Researcher: The target is the HS6-type ribosomal protein (S12/L30/L7a) from Clostridia: MADRIYSFLGLATKAGKIVSGEESCERALKKSLVSLVIVAEDASHNTKKKFLDACKFRNVEFRIFGQKDILGKFTGKNIRSVVAILDKSFSKRLVELIDSSVNNGCGGEDIGKD

The starting antibody Fv, numbered sequentially along each chain, is: VH: QVQLQESGPGLVKPSQTLSLTCSFSGFSLTDRIVRVGWIRQPSGKGLEWLAYITSSDRKYYNPSLKSRLTISKDTSKNQVSLKITSVTAADTAVYFCARIIQLVFDYWGQGTLVTVSS VL: DIQMTQSTSSLSASVGDRVTITCRASQRIGMQLAWYQQKPGKAVKLLIYYADNLQSGVPSRFSGSGSGTDYTLTISSLQQEDFATYFCQQFKSLPWTFGQGTKLEIK

Folding the sequences together gives this model.
């Protein structure tokens, strides 16, 4: 479950559709380039609050998922508390994977690719 | 100005299908971050999440009622509907619809009472 | 399923009091918790999202705190309009679940 999410993050990184780190993600959000922000579960409270507020203001999807060391690993870095996805298709798929990992059989009926 | 309003039948007989409509304004289900959900509250009791629907027509249901629930949307009318089949007295409750942003119910309707009675 | 427990179903307090309402999750929810206020005949109101973030338009006397499984809602100086029922809700995983509510009554 989590392995599929991290593997897909790795694919998005190879496709050049990810930025990581607080400053890079903040800049990308200000440029309206971001479709999804993922903040690690073990990120600081201040980091979570900052990006939650920024995403809410800019109508960007926000999720808490994963651990700093594993997010860093799959985005080609050591430790990353924040990852921003720049592509709508990768973002949609990542949101579906994250939400499915915690849906516990409550559904997620897929009507189409979009 | 975000607003949601529920409409329903008021009284439904056991074994019938309960149909609810949520009409909303100030936002649209064309917005990919927006979802709309249904919550109910039996008299003097707690809140129970029932279902939600996404802008891309993905549907999520509480397993306790899963086979009896159908959620649907009409994006052009700014409406979301919920049907509950085979109702019993246990389905008597106030029914709320609410907008979901970042997985949180940020705006709720005022609720509509549905009574299931012979 | 994640169960949410509000150990106190009813509290009596006076205007000006500091009030604390507690909520416990059956497992860690990573601050994915919201607080709601319900008054009879009115729409439910979001107060706090992500455990400690104040919703726009909510008075600053409301605050949230907690982590892991234990969370609190605090009203620093109770006002007449704050007499209501308060619910916590987890959104870590589906089905989303609510605490049973804490009714705050005037003493």
């Amino acid at each position: 479950m989590a392995d599929r999410i991290y593997s897909f993050l790795g694919l998005a990184t190879k496709a050049g559709k990810i930025v990581s780190g607080e400053e890079s993600c903040e800049r990308a959000l200000k440029k309206s380039l971001v479709s999804l922000v993922i903040v690690a579960e073990d990120a600081s409270h201040n980091t979570k609050k900052k990006f939650l507020d920024a995403c809410k203001f800019r109508n960007v999807e926000f999720r808490i998922f994963g651990q700093k060391d594993i997010l860093g690993k799959f985005t080609g870095k050591n430790i990353r508390s924040v990852v921003a996805i720049l592509d709508k298709s990768f973002s949609k798929r990542l949101v579906e994977l994250i939400d499915s990992s915690v849906n516990n059989g409550c559904g997620g009926e897929d009507i189409g690719k979009d | 100005q975000v607003q949601l309003q529920e409409s329903g039948p008021g009284l439904v007989k056991p074994s019938q299908t309960l149909s609810l409509t949520c009409s909303f304004s100030g936002f649209s289900l064309t917005d990919r971050i927006v979802r709309v959900g249904w919550i109910r509250q039996p008299s003097g009791k707690g809140l129970e999440w029932l279902a939600y629907i996404t802008s891309s027509d993905r549907k999520y249901y509480n397993p306790s009622l899963k086979s009896r629930l159908t959620i649907s949307k009409d994006t052009s009318k700014n409406q979301v509907s919920l049907k509950i089949t085979s109702v019993t007295a246990a389905d008597t409750a106030v029914y709320f619809c609410a907008r979901i942003i970042q997985l949180v119910f940020d705006y709720w309707g005022q609720g509509t009472l549905v009574t299931v009675s012979s | 399923d994640i169960q949410m427990t509000q150990s106190t179903s009813s509290l009596s307090a006076s205007v000006g009091d500091r009030v604390t309402i507690t909520c416990r999750a059956s497992q860690r929810i990573g601050m994915q918790l919201a607080w709601y206020q319900q008054k009879p005949g009115k729409a439910v109101k979001l107060l706090i999202y992500y455990a400690d973030n104040l919703q726009s338009g909510v008075p600053s006397r409301f605050s949230g705190s907690g982590s892991g499984t234990d969370y609190t809602l605090t009203i620093s100086s109770l006002q007449q309009e704050d007499f209501a029922t308060y619910f916590c809700q987890q959104f870590k995983s589906l089905p989303w679940t609510f605490g049973q509510g804490t009714k705050l009554e005037i003493k």

Modeller: All structures and binding effects here are computed, not measured.

Researcher: I'm worried VH R32Q might wreck binding. Should I be?

Modeller: No, it is predicted to leave binding alone. In CDR-H1, arginine only grazes the target's Glu61 and Lys88. Glutamine does likewise and also brushes Lys92, so little seems at stake. The starting design stays.

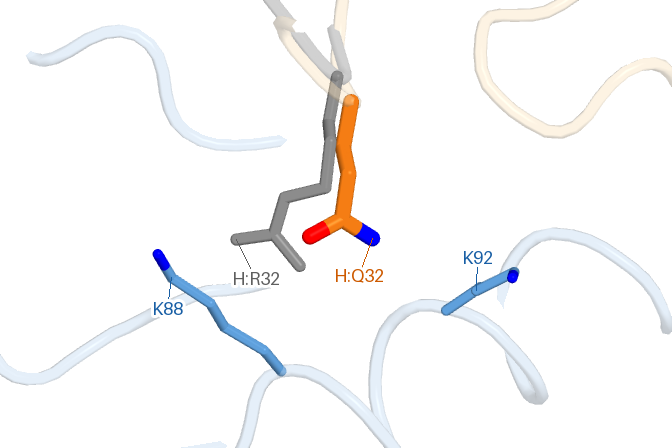
VH R32Q near target Lys88 and Lys92, with the old side chain gray, the new one orange and target residues blue. Here and below, any dashes link polar atoms that lie close in one sampled model; a bond that most other predictions lack is treated as absent in the text.

Researcher: True or false: VH Y60D would cost some binding.

Modeller: False; predicted binding is retained. This CDR-H2 tyrosine rests against the target's Asn103, Gly107 and Gly108, while aspartate finds no lasting partner. VH Arg35 loses its salt bridge to target Glu61 and other contacts with the target's tail go, though VH Arg58 gains a bridge to target Asp99. The tail may contribute little. Tyrosine stays.

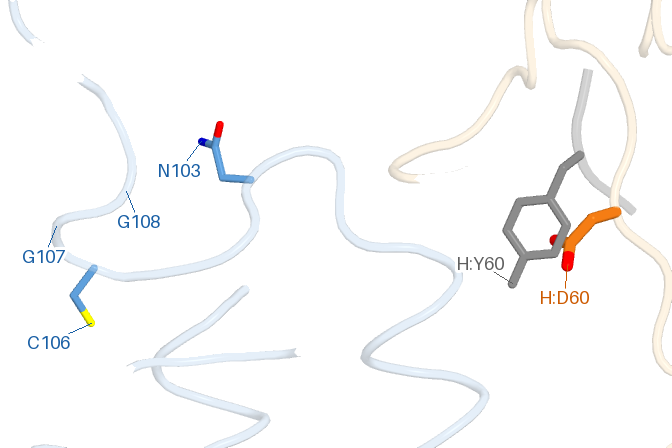
VH Y60D with target Asn103, Cys106, Gly107 and Gly108.

Researcher: Would VH I33T with VL Y50L hurt how the binder sticks?

Modeller: Yes, the pair is predicted to hurt. Threonine keeps isoleucine's contact with target Glu61 but loses Asn59 and Val60. In CDR-L2, leucine still meets target Leu52 but trades Phe62 and Ile64 for His45 and Lys48. Poorer hydrophobic packing is a plausible cause, but either mutation could be responsible. Neither is kept.

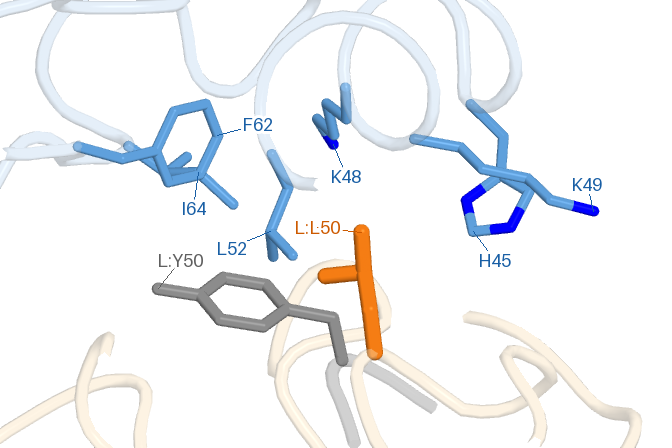
VL Y50L among target His45, Lys48, Leu52, Phe62 and Ile64.

Researcher: Could VH S56D weaken the interaction?

Modeller: Unlikely; it is expected to stay similar. The CDR-H2 serine hardly reaches target Lys92, whereas aspartate forms a salt bridge with it. The cost of shedding water may cancel that attraction. Serine remains.

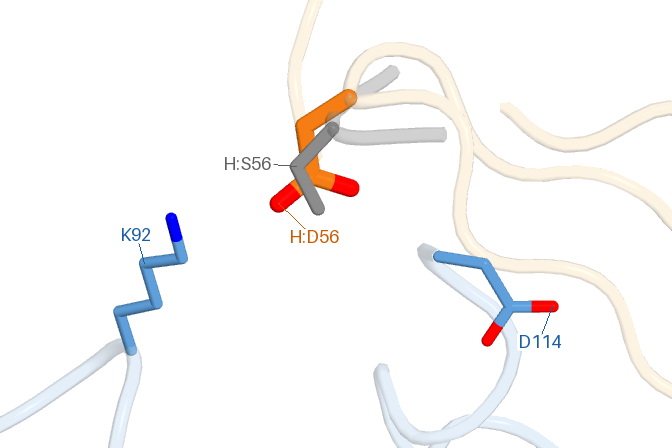
VH S56D with target Lys92 and Asp114.

Researcher: Does the VH Q102N variant lose affinity?

Modeller: No, it gains predicted affinity. In CDR-H3, both amides lie against the target's Glu61 and Phe62 and hydrogen-bond to the Phe62 backbone. Asparagine exchanges glutamine's bond to the Val60 backbone for one to Arg63. The shorter side chain may fit this strand better, with less flexibility to lose. This becomes the best design so far.

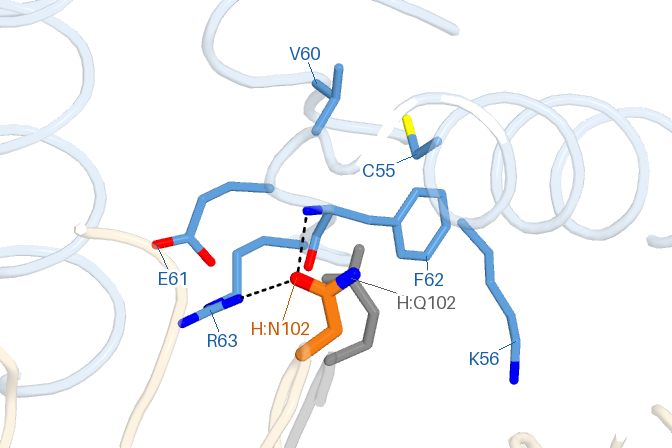
VH Q102N beside target Val60, Glu61, Phe62 and Arg63.

Researcher: Is adding VH I33S worth a synthesis if I want tighter binding?

Modeller: No, it is predicted to bind worse. Serine touches target Glu61 but gives up Asn59, and neighbouring VH Arg32 loses a hydrogen bond to the target's Ser35 backbone. Serine is probably too short to span the site, so isoleucine stays.

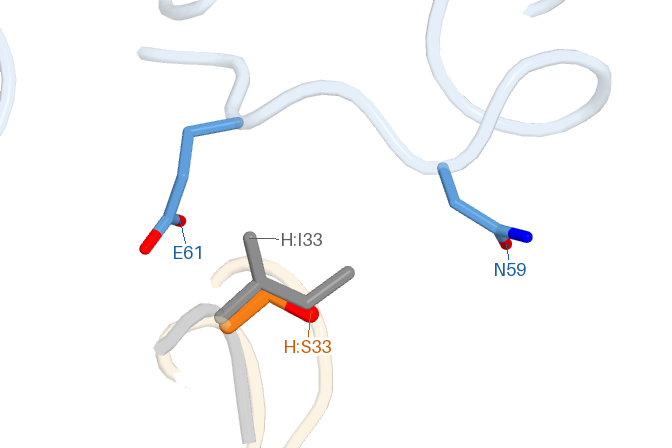
VH I33S with target Asn59 and Glu61.

Researcher: Should I worry that VH R58K might wreck binding?

Modeller: No, modelled binding holds steady. Lysine still leans on target Glu96 in a helix. It loses arginine's salt bridge there but also avoids the nearby positive charge of target Arg93, and those effects may offset each other. Arginine stays.

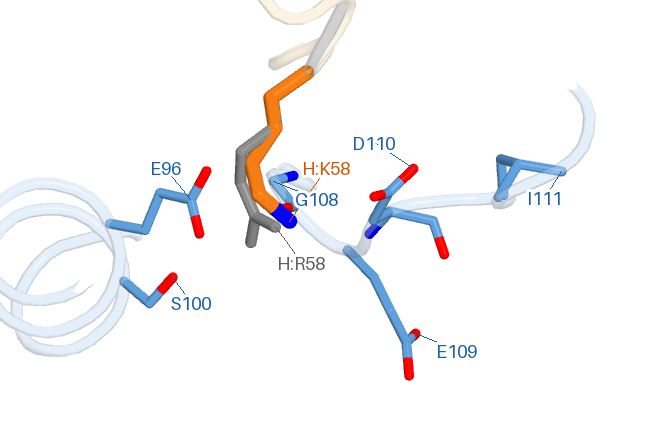
VH R58K near target Glu96, Ser100 and Glu109.

Researcher: True or false: VL N53H with VL K92W would cost some binding.

Modeller: True, the prediction is weaker binding. Histidine replaces asparagine's hydrogen bond to target Lys49 with one to Asp53, while touching Lys49 and Leu52. In CDR-L3, tryptophan presses against target Glu41, which lysine only skims in this model. A bulky neutral ring may suit that acid poorly, but the effects aren't separated. Both are dropped.

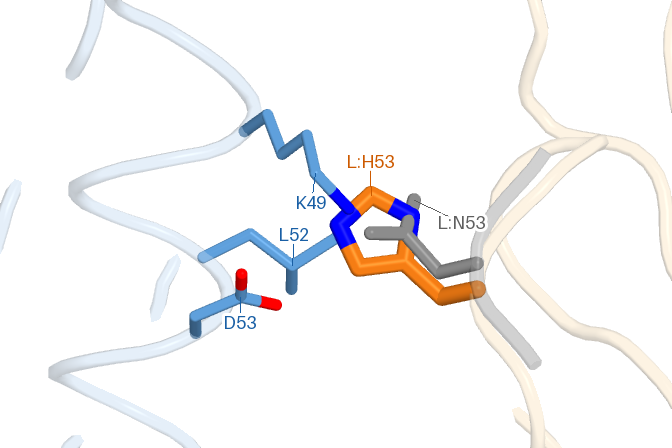
VL N53H with target Lys49, Leu52 and Asp53.

Researcher: Would VL G30S with VL S93G hurt binding?

Modeller: No, they are predicted to help, actually. Gly30 in CDR-L1 merely brushes target Ile64, whereas serine offers a hydrogen bond to target Glu41. Gly93 loosens the old serine's contact with target Val102, and VL Gln32 settles against target Ile64. The new bond is an appealing explanation, though neither mutation can take sole credit. Both enter the best design so far.

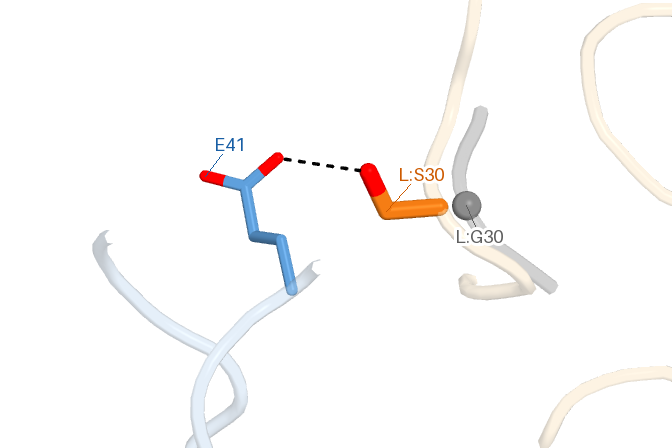
VL G30S beside target Glu41.

Researcher: Could VH L103Y with VL N53R weaken the interaction?

Modeller: Yes, the predicted weakening is large. Tyrosine keeps leucine's contact with target Arg63 and adds a hydrogen bond to the Ile64 backbone. Arginine loses the hydrogen bond to target Lys49 but lies alongside it and forms a salt bridge with Asp53. These mostly favorable contacts don't explain the result. Neither mutation is kept.

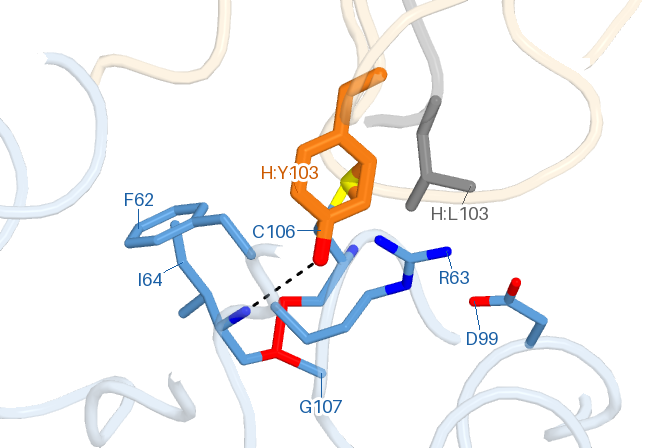
VH L103Y with target Phe62, Arg63 and Ile64.

Researcher: Does the VL Y50S variant lose affinity?

Modeller: Yes, computed affinity falls sharply. Tyrosine covers the target's Leu52, Phe62 and Ile64, a hydrophobic patch where helix meets strand. Serine scarcely reaches Leu52, and some CDR-H2 contacts with the target's tail also vanish. The patch appears to need a broad side chain, so tyrosine stays.

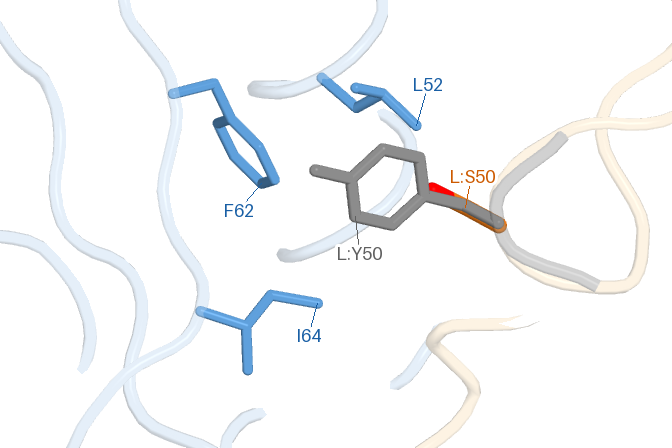
VL Y50S with target Leu52, Phe62 and Ile64.

Researcher: Is VL L94K worth synthesizing for tighter binding?

Modeller: Yes, likely worth it, as predicted binding improves. The CDR-L3 leucine touches target Cys106 and bonds through its backbone to Val102 and Asn104. Lysine instead hydrogen-bonds to the backbone of target Asp99, while several VH contacts with the tail disappear. A positive charge may suit the carbonyls at this helix's end, although the contacts alone don't settle it. Lys94 joins the best design so far.

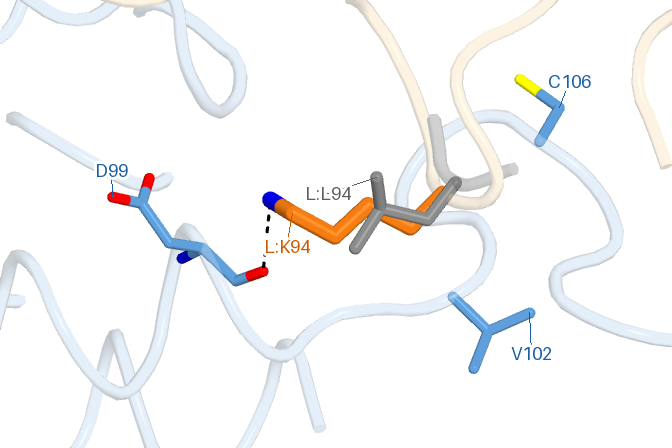
VL L94K with target Asp99, Val102 and Cys106.

Researcher: I'm worried VH L103G might wreck binding. Should I be?

Modeller: Yes, binding is predicted to worsen. Leucine lies against target Arg63, while glycine makes no stable contact, and adjacent VH Asn102 loses its packing against target Glu61. Glycine probably both removes surface and loosens CDR-H3. Leucine stays.

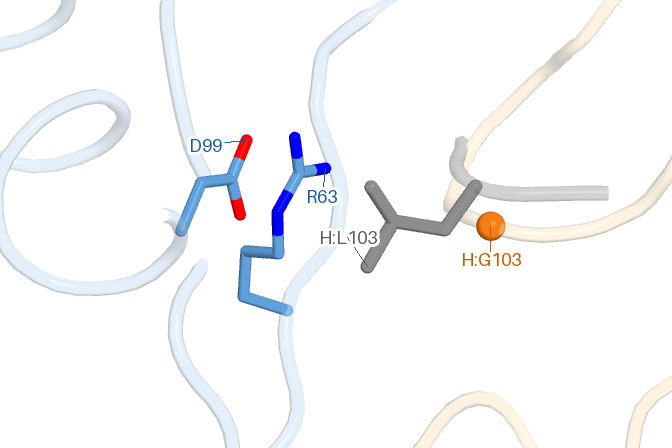
VH L103G with target Arg63 and Asp99.

Researcher: True or false: VH I33L with VL Y49Q would cost some binding.

Modeller: False; modelled binding is retained. Leucine reaches target Asn59 and Glu61 as isoleucine does. In the VL framework, glutamine still touches target Lys56 but loses tyrosine's hydrogen bond to it and the contact with Leu52. VL Asn53 switches its bonding from target Lys49 to Asp53 and Lys56, perhaps compensating. Neither mutation is adopted.

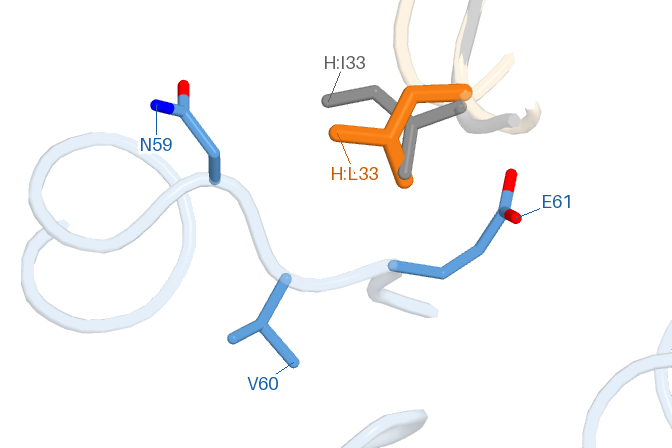
VH I33L beside target Asn59, Val60 and Glu61.

Researcher: Would VH S56G with VH R58I hurt how it sticks?

Modeller: No, no real effect is predicted. Glycine gives up serine's faint contacts with target Lys92 and Glu96. Isoleucine touches Glu96 without arginine's salt bridge or its repulsion from target Arg93, and the binder shifts on the target. This part of CDR-H2 looks tolerant. The best design so far is unchanged.

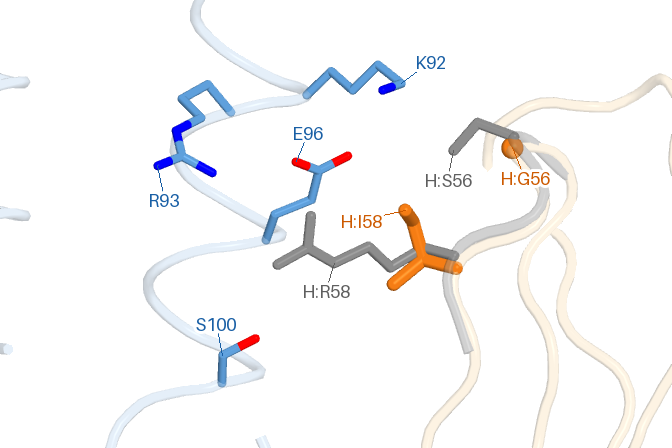
VH S56G and VH R58I with target Lys92, Arg93, Glu96 and Ser100.

Researcher: Could VH N102G with VL S30D weaken the interaction?

Modeller: Yes, it is expected to weaken greatly. Glycine abandons asparagine's contacts with target Glu61, Phe62 and Arg63. Aspartate replaces serine's hydrogen bond to target Glu41 with a like charge close by, and the binder moves. Lost anchoring and repulsion could each contribute, and both mutations are discarded.

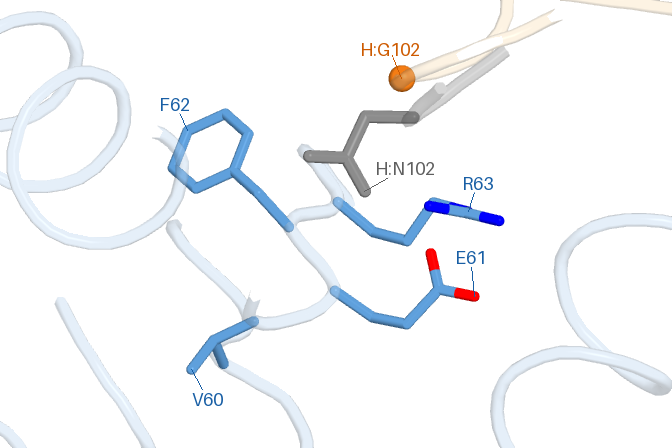
VH N102G with target Val60, Glu61, Phe62 and Arg63.

Researcher: Does the variant with VH R35S and VL K94L lose affinity?

Modeller: Yes, predicted affinity drops. Serine removes the CDR-H1 salt bridge to target Glu61, along with a like-charge approach to Arg63. The restored leucine touches target Asn103 but lacks lysine's bond to Asp99. Undoing L94K might explain the loss by itself, so this trial doesn't establish a need for VH Arg35. Neither is kept.

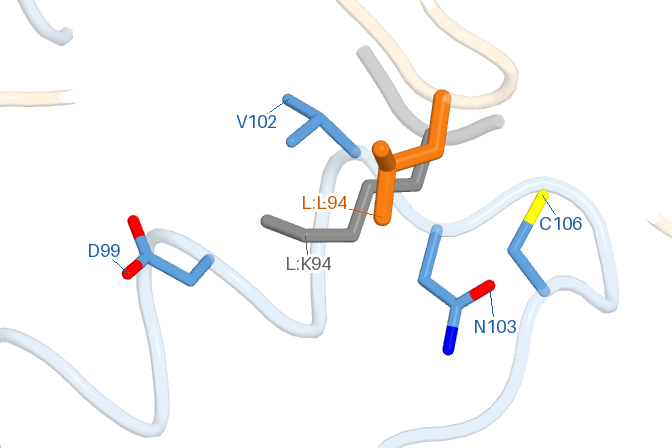
VL K94L with target Asp99, Val102, Asn103 and Cys106.

Researcher: Is VH I33N worth synthesizing if my goal is tighter binding?

Modeller: Probably not; computed binding looks unchanged. Asparagine keeps the contact with target Glu61 and replaces packing against Asn59 with hydrogen bonds to its side chain and backbone, though VH Asn102 loses its bond to target Arg63. Reaching Asn59 may matter more than being hydrophobic, since leucine also manages it while serine and threonine don't. Isoleucine stays.

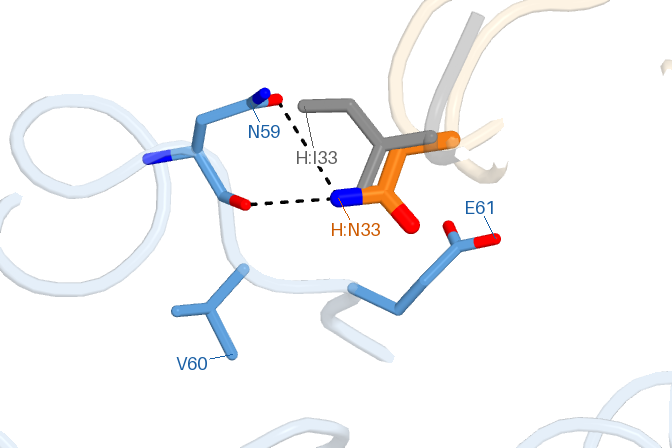
VH I33N with target Asn59, Val60 and Glu61.

Researcher: Which design is best overall?

Modeller: The one carrying VH Q102N with VL G30S, S93G and L94K. It is predicted to bind far better than the start, with a confidently modelled interface: VH: QVQLQESGPGLVKPSQTLSLTCSFSGFSLTDRIVRVGWIRQPSGKGLEWLAYITSSDRKYYNPSLKSRLTISKDTSKNQVSLKITSVTAADTAVYFCARIINLVFDYWGQGTLVTVSS VL: DIQMTQSTSSLSASVGDRVTITCRASQRISMQLAWYQQKPGKAVKLLIYYADNLQSGVPSRFSGSGSGTDYTLTISSLQQEDFATYFCQQFKGKPWTFGQGTKLEIK

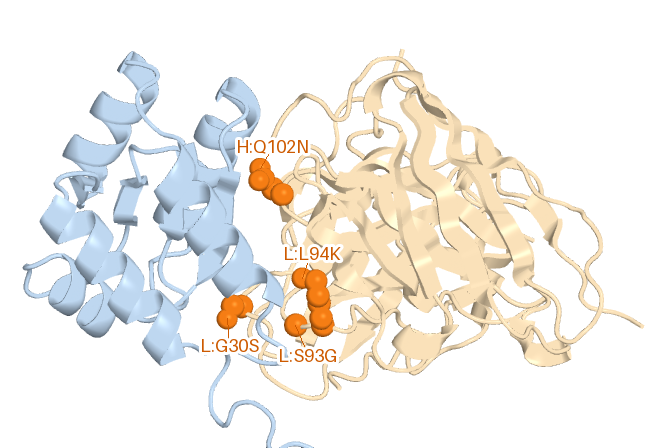
The whole final complex, with the target pale blue, the binder pale orange and side chains that differ from the start as orange spheres.

Researcher: What does this target want from a binder?

Modeller: The predictions favor a close fit to the target's strand from Glu61 to Ile64 and nearby Leu52. That means an aromatic ring at VL 50, a short amide at VH 102, leucine at VH 103, and enough reach at VH 33 to meet target Asn59. They also favor lysine at VL 94 near target Asp99, and VL Ser30 facing target Glu41, paired with VL Gly93.

They argue against shrinking those central side chains to serine or glycine. More tentatively, since these come only in pairs, they disfavor an acid at VL 30 and bulkier residues at VL 53, VL 92 or VH 103. Changing charges in CDR-H2 makes little predicted difference, and an extra salt bridge is no guarantee of improvement.